Tuning a minibinder against the small ubiquitin-related modifier

The starting design is a 94-residue minibinder built from β-strands. Its last strand pairs with a strand of the target, the small ubiquitin-related modifier (SUMO), and lays side chains between that strand and a neighboring helix.

Target sequence: MSEEKPKEGVKTENDHINLKVAGQDGSVVQFKIKRHTPLSKLMKAYCERQGLSMRQIRFRFDGQPISETDTPAQLEMEDEDTIDVFQQQTGGVRGGQLPLGCSP

Starting binder sequence: PPRLRRVVVVRLRGEDGTITTVIIEIWDDELRIYVFTNRPFRIYREGDTYEIYVYRERGKLVIVIERHRGTYSVTIYIYYYDERGDYMVMILRQ

The two are predicted to dock like this:
Amino acid sequence: MSEEKPKEGVKTENDHINLKVAGQDGSVVQFKIKRHTPLSKLMKAYCERQGLSMRQIRFRFDGQPISETDTPAQLEMEDEDTIDVFQQQTGGVRGGQLPLGCSP
Amino acid sequence: PPRLRRVVVVRLRGEDGTITTVIIEIWDDELRIYVFTNRPFRIYREGDTYEIYVYRERGKLVIVIERHRGTYSVTIYIYYYDERGDYMVMILRQ
């Protein structure tokens, strides 16, 4: 408990904020990212770590989809905010057999 | 005698084709780290902290592994540096 937040007087190091990415499986991955960095970098790193395809999941903040060019500043994200991840069902895919049209 | 208590695996596949797998064995008395990557890398140790530098064609990854003293928990910081030195950090609490 802290300790509480950093003192006044904005630190100019990297202007990073903390964001959490919460999966439906209960997983949480934390990121430190500059407010002006495209959230696509965070989304790609999340998928890389979790072994998920960007095409098979959706990222949302406050219920709204996040686009590739959105930044934390543009979405008015604050420190410790949470991004939610939802898996998009791919339909019908079983063990290496893919029906036509399963690639959105 | 010290025993292996946990194994944590971090697997990263970047869009640039960089593949990095870090296997973290958490023993009673130490961490044992194994790194597999298709890029040049270096491992440094200071006490209970390991730093792994993976040099990408552009930029680098710096993976920092810290063990919480007296526990079998680790925190893994993955710094994604670009060539200009700007970075984003992914933090995994295990």
């Amino acid at each position: 408990m802290s300790e509480e937040k950093p003192k006044e007087g904005v630190k100019t190091e990297n202007d990073h904020i903390n964001l959490k990415v919460a999966g439906q499986d209960g997983s949480v991955v934390q990121f430190k990212i500059k407010r002006h960095t495209p959230l696509s970098k965070l989304m790609k790193a999340y998928c890389e770590r979790q072994g998920l395809s960007m095409r098979q999941i959706r990222f949302r903040f406050d219920g709204q989809p996040i686009s590739e060019t959105d930044t934390p500043a543009q979405l008015e994200m604050e420190d410790e905010d949470t991004i939610d991840v939802f898996q998009q069902q791919t339909g019908g895919v079983r063990g290496g057999q893919l029906p036509l049209g399963c690639s959105p | 005698p010290p025993r292996l208590r946990r194994v944590v695996v971090v697997r990263l596949r970047g869009e640039d084709g960089t593949i990095t797998t870090v296997i973290i064995e958490i023993w009673d008395d130490e961490l044992r780290i194994y790194v597999f990557t298709n890029r040049p890398f270096r491992i440094y140790r200071e006490g209970d902290t390991y730093e792994i530098y993976v040099y990408r064609e552009r930029g680098k990854l710096v993976i920092v592994i810290e063990r919480h003293r007296g526990t079998y928990s680790v925190t893994i910081y993955i710094y994604y540096y670009d060539e200009r030195g700007d970075y984003m950090v992914m933090i995994l609490r295990q």

The structures and binding changes described here all come from computation, and none has been checked by measurement.

Binder Val89 and Ile91 form backbone hydrogen bonds with target Lys32 and Gln30. Binder Met88, Met90 and Leu92 face a groove lined by target Val29, Phe31, Ile33, Lys41, Leu42, Ala45 and Arg49, while binder Tyr80 and the first strand meet the helix around Glu48. Mutations are always in the binder, and each candidate is compared with the reference, the best design so far.

Engineered into the starting design, V9A is predicted to preserve binding. Valine and alanine alike only graze target Arg49 from the first strand, so trimming the side chain costs little. The reference stands.

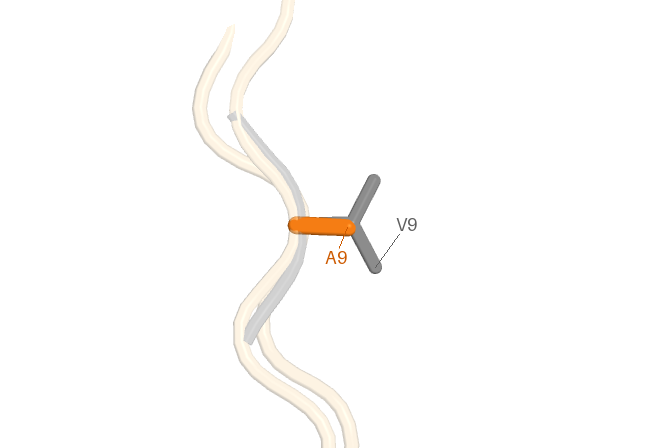
V9A, with the old binder laid onto the new pose and no target residue near enough to draw; close-ups show old side chains in gray, new ones in orange and target residues in blue. These views use one predicted model apiece and draw its polar contacts as dashes; some don't hold up in repeat predictions, and the text doesn't count them.

For the Y80F variant, predicted binding improves. This seventh-strand ring still rests on target Ala45 but loses the hydroxyl that hydrogen-bonded to Glu48. Binder Arg56 now forms a salt bridge with Glu48, the backbone of binder Arg13 pairs with that residue's backbone, and binder Asp82 bridges to target Lys41. Removing the hydroxyl may free Glu48 for a charged partner. This candidate becomes the reference.

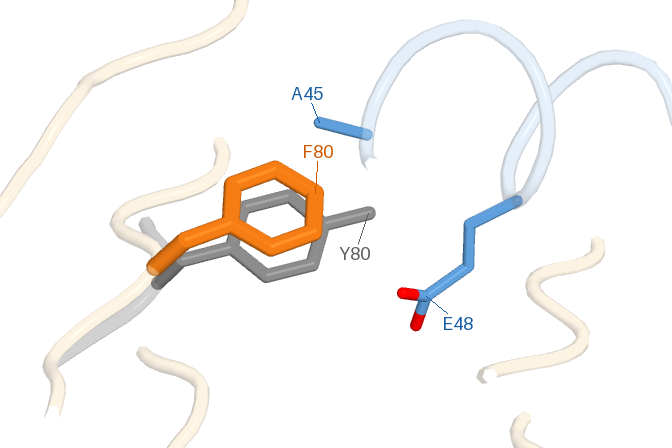
Y80F beside target Ala45 and Glu48.

M88I+M90E probably leaves the binder holding the target about as tightly in the model. Ile88 keeps methionine's groove contacts and adds target Ala45. Glu90 gives up Ala45 but forms a salt bridge with target Arg49, while binder Glu15 loses its bridge to Lys44. Gains and losses may cancel, and neither mutation is kept.

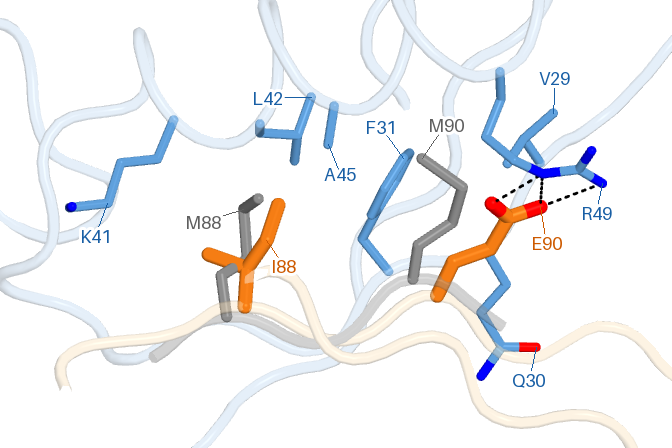
M88I+M90E among target Val29, Phe31, Lys41, Leu42, Ala45 and Arg49.

With E46D+E51I in place, computed binding is about the same as for the reference. Binder Glu46, in the fourth strand, had a salt bridge to target Lys7, and Glu51, in the fifth, lay against Val10. Neither replacement holds a steady contact, suggesting that these links to the target's N-terminal region contribute little. The pair is dropped.

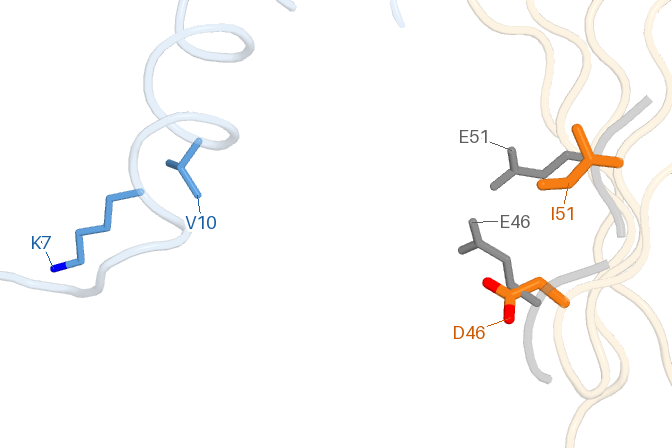
E46D+E51I with target Lys7 and Val10.

All told, the D82E+M90F variant is predicted to bind far more weakly. Binder Asp82 had bridged to target Lys41, and Met90 sat in the groove. The variant cannot be placed on the target with confidence, so its contacts are unknown and this candidate cannot separate the two effects. It is discarded.

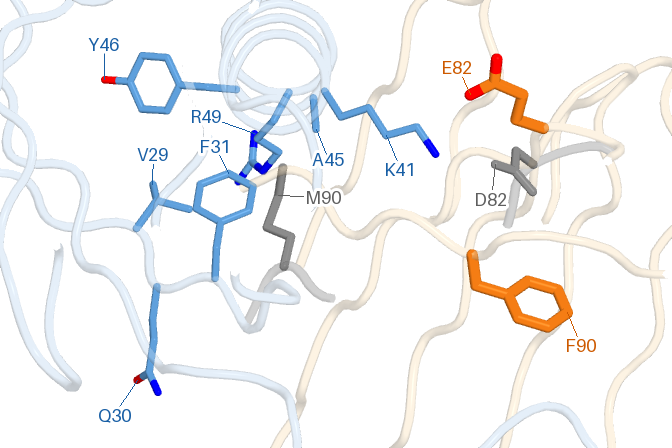
D82E+M90F laid onto the earlier design's pose, near target Val29, Phe31, Lys41, Ala45 and Arg49.

On its own, M90F pushes predicted binding sharply downward. Phenylalanine retains target Val29, Phe31 and Arg49 but loses Ala45, and binder Tyr79 and Tyr87 lose contacts with target Val10 and Glu13. Glu90 also lacked the Ala45 contact, so a likelier cause is a rigid ring too bulky for a site that accepts flexible chains. This mutation could account for the preceding loss as well, and Met90 stays.

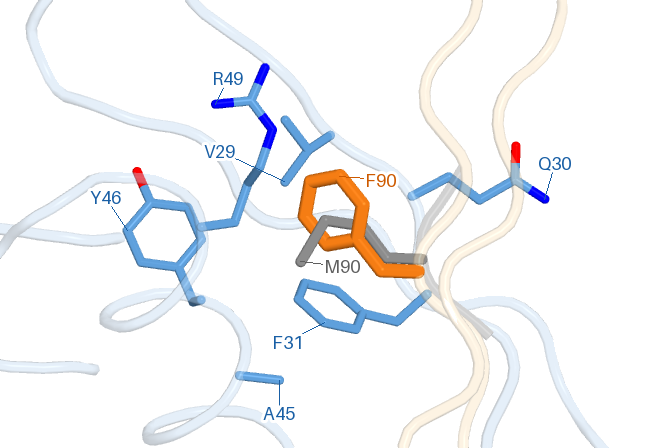
M90F among target Val29, Phe31, Ala45 and Arg49.

Introduced into the reference, R13M+L61K is expected to tighten binding. Met13 keeps arginine's backbone hydrogen bond to target Glu48, an interaction that needs no particular side chain. In the sixth strand, Leu61 hardly reached Glu48, whereas Lys61 forms a salt bridge with it. That bridge is a plausible source of the gain, but neither mutation is tested alone. Both enter the reference.

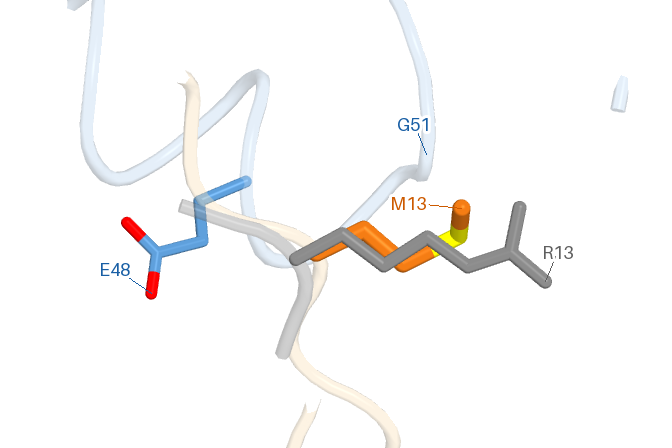
The R13M mutation beside target Glu48 and Gly51.

For the Y81V variant, modelled binding probably persists unchanged. The seventh-strand tyrosine hydrogen-bonded to the backbone of target Gly9, while valine makes no lasting contact, and the bond from binder Tyr87 to the Glu13 backbone also disappears. Again the target's N-terminal contacts look dispensable. Tyr81 remains.

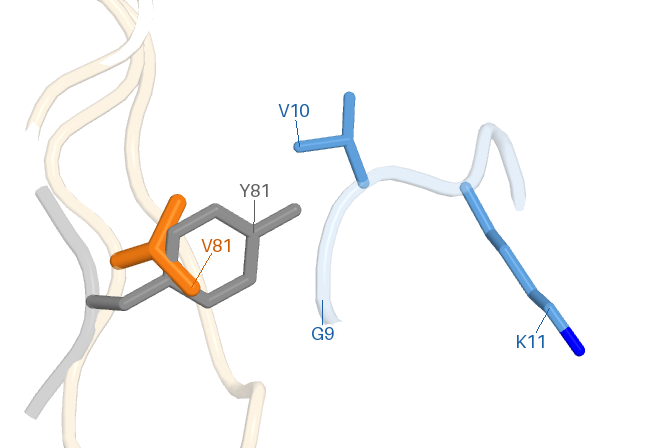
Y81V near target Gly9, Val10 and Lys11.

L92M+R93V is predicted to leave the binder holding the target far less tightly. At the end of the pairing strand, Leu92 lay against target Val29 and Arg49, and Arg93 hydrogen-bonded to Gln30. No reliable complex emerges for the variant. This end of the strand appears sensitive, though either mutation could be responsible, and neither is kept.

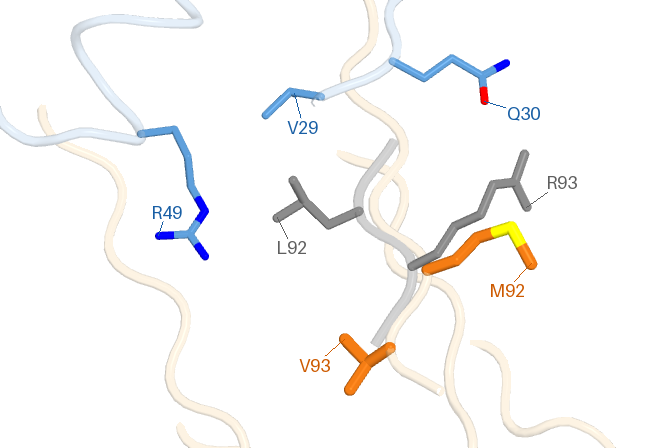
L92M+R93V laid onto the earlier design's pose, near target Val29, Gln30 and Arg49.

With M88V in place, predicted binding is stronger than for the reference. Valine touches target Phe31, Ile33, Lys41 and Leu42, just as methionine did. Binder Phe80 gains contact with Glu48, while Leu92 loses Val29 and Tyr87 loses its bond to Glu13. These shifts do not clearly explain the gain. A compact, β-branched residue may steady the strand, although the similarly branched isoleucine brought no net gain when paired with M90E. Val88 joins the reference.

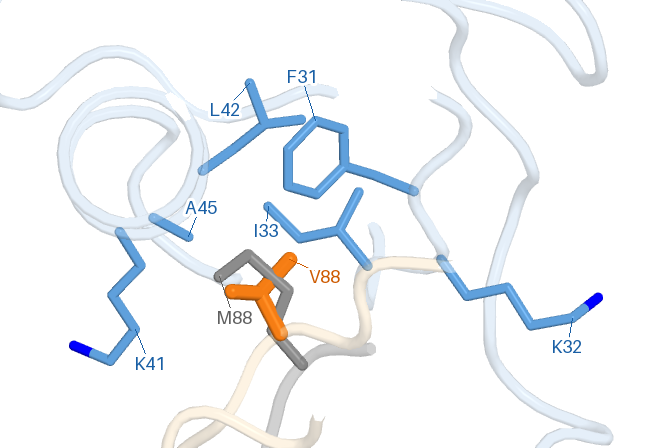
M88V among target Phe31, Ile33, Lys41 and Leu42.

Overall, the E15Q+Y77R variant binds no differently in the prediction. In the reference, the binder's loop residue Glu15 rests on target Ser53 and hydrogen-bonds to the Met54 backbone, whereas glutamine only brushes this region. In the seventh strand, Arg77 forms a salt bridge to target Glu13 where tyrosine had no steady partner. One change may offset the other, and the reference is retained.

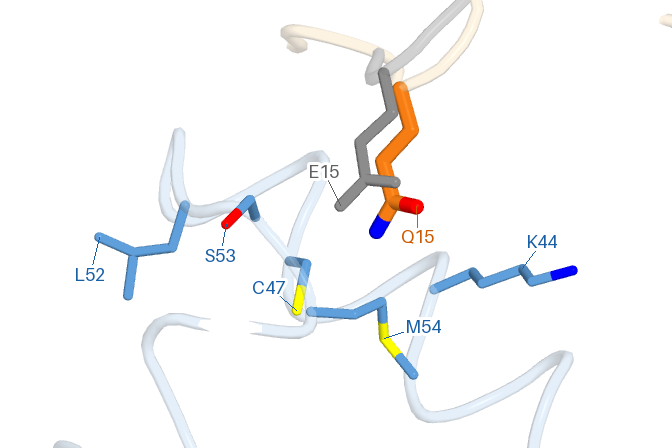
The E15Q mutation near target Lys44, Cys47, Leu52, Ser53 and Met54.

F80L+L92Q drives computed binding steeply downward. Leu80 keeps target Ala45 but loses the ring's contact with Glu48. Gln92 replaces leucine's packing against target Arg49 with a hydrogen bond. Both mutations give up nonpolar surface against the helix, which the new bond apparently cannot repay. The pair is rejected.

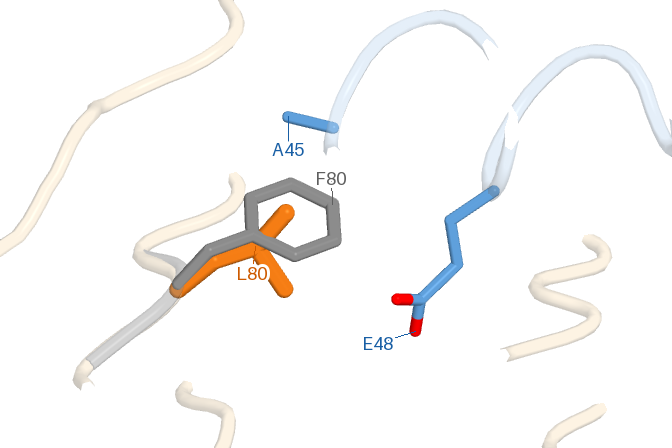
The F80L mutation beside target Ala45 and Glu48.

Built into the reference, V62W is predicted to loosen binding. The sixth-strand valine only skimmed target Gly9 and Val10, and tryptophan finds no steady contact. So small a loss hardly explains the result, and the large ring may instead disturb the binder's own packing. Val62 stays.

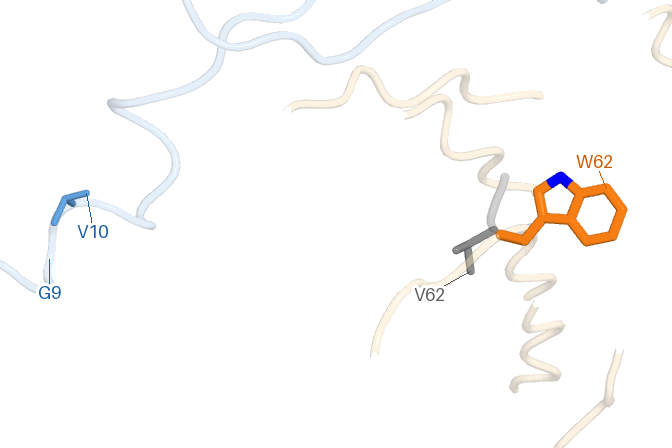
V62W near target Gly9 and Val10.

For the V89I variant, binding is expected to stay about the same. Both residues pair with the backbone of target Lys32 and pack against that residue. Both also suit a β-strand, and the extra carbon seems to add nothing. The reference keeps valine.

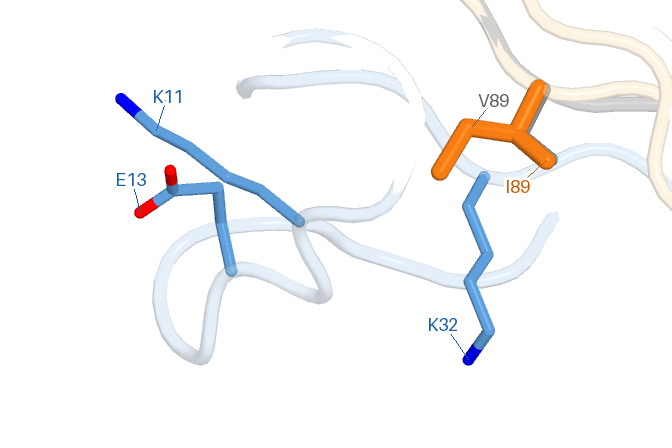
V89I near target Lys11, Glu13 and Lys32.

R56H probably leaves predicted binding just as tight. Histidine, shorter and mostly uncharged, loses the salt bridge from this binder loop to target Glu48. Binder Lys61 also pairs with Glu48 in the reference, which may make the arginine redundant. The mutation is not carried forward.

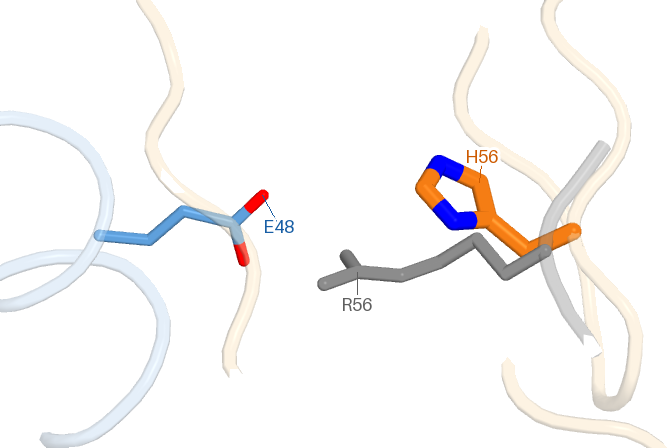
R56H with target Glu48.

With F80L alone in place, modelled binding is weaker than for the reference. Leucine again touches target Ala45 but not Glu48, suggesting that the broad aromatic ring covers the helix better. The loss is smaller than with F80L+L92Q, so L92Q probably added harm of its own. Phe80 is retained.

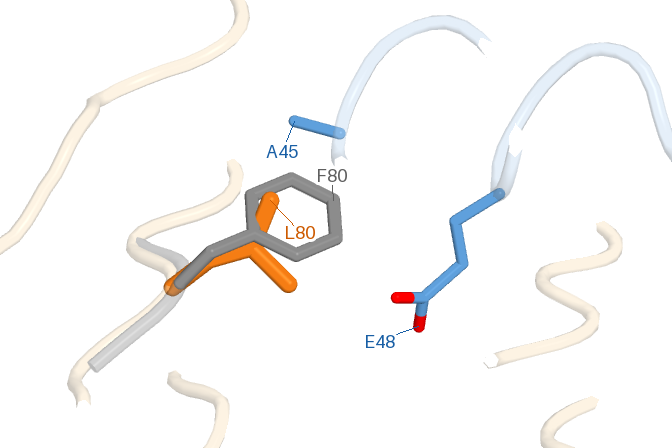
F80L alone, beside target Ala45 and Glu48.

Taken together, G14K+D86Q is predicted to bind far more weakly. Binder Gly14, in the first strand, barely reached target Glu48, and Asp86, in the last, barely reached Lys41. The variant yields no trustworthy pose, and such faint contacts do not explain why. Glycine may permit a backbone shape that lysine cannot, or the added positive charge may be unwelcome. Neither mutation is kept.

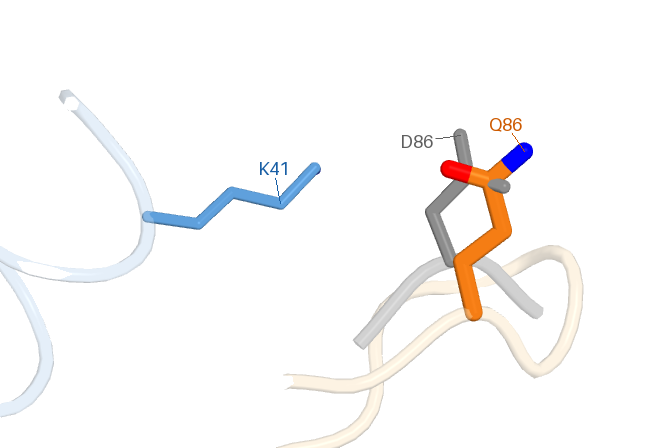
The D86Q mutation near target Lys41.

The best design overall carries R13M+L61K+Y80F+M88V. It is predicted to bind far better than the starting design, and its interface is modelled with confidence.

Final binder sequence: PPRLRRVVVVRLMGEDGTITTVIIEIWDDELRIYVFTNRPFRIYREGDTYEIYVYRERGKKVIVIERHRGTYSVTIYIYFYDERGDYVVMILRQ

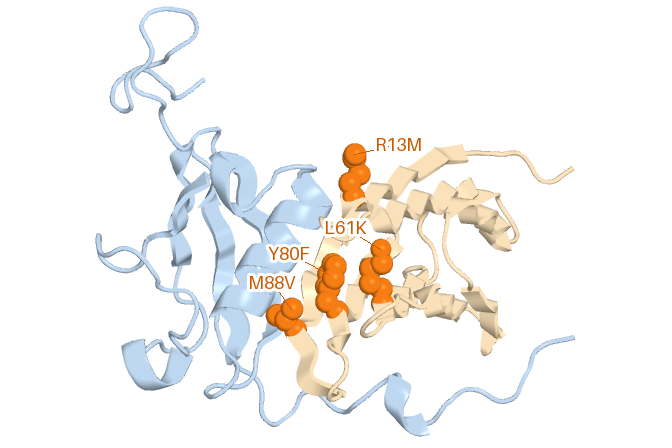
The final complex, with the target in pale blue, the binder in pale orange and side chains that differ from the start as orange spheres.

For this target, the predictions favor a binder strand that pairs through positions 89 and 91 with target Lys32 and Gln30, with valine or isoleucine serving equally at 89. The groove beside it favors compact valine at binder position 88, flexible methionine at 90 and leucine at 92. Against target Ala45 and Glu48, phenylalanine at binder position 80 fares better than tyrosine or leucine. Around this core, the favored design offers Glu48 a backbone partner at position 13 and a positive charge such as Lys61, and meets target Lys41 with Asp82.

The predictions argue against bulky rings at binder positions 90 and 62, and probably against glutamine at 92. They also urge caution in replacing Leu92 with Arg93, or Gly14 with Asp86, as pairs. Contacts with the target's N-terminal region appear to matter much less than the fit along its strand and helix.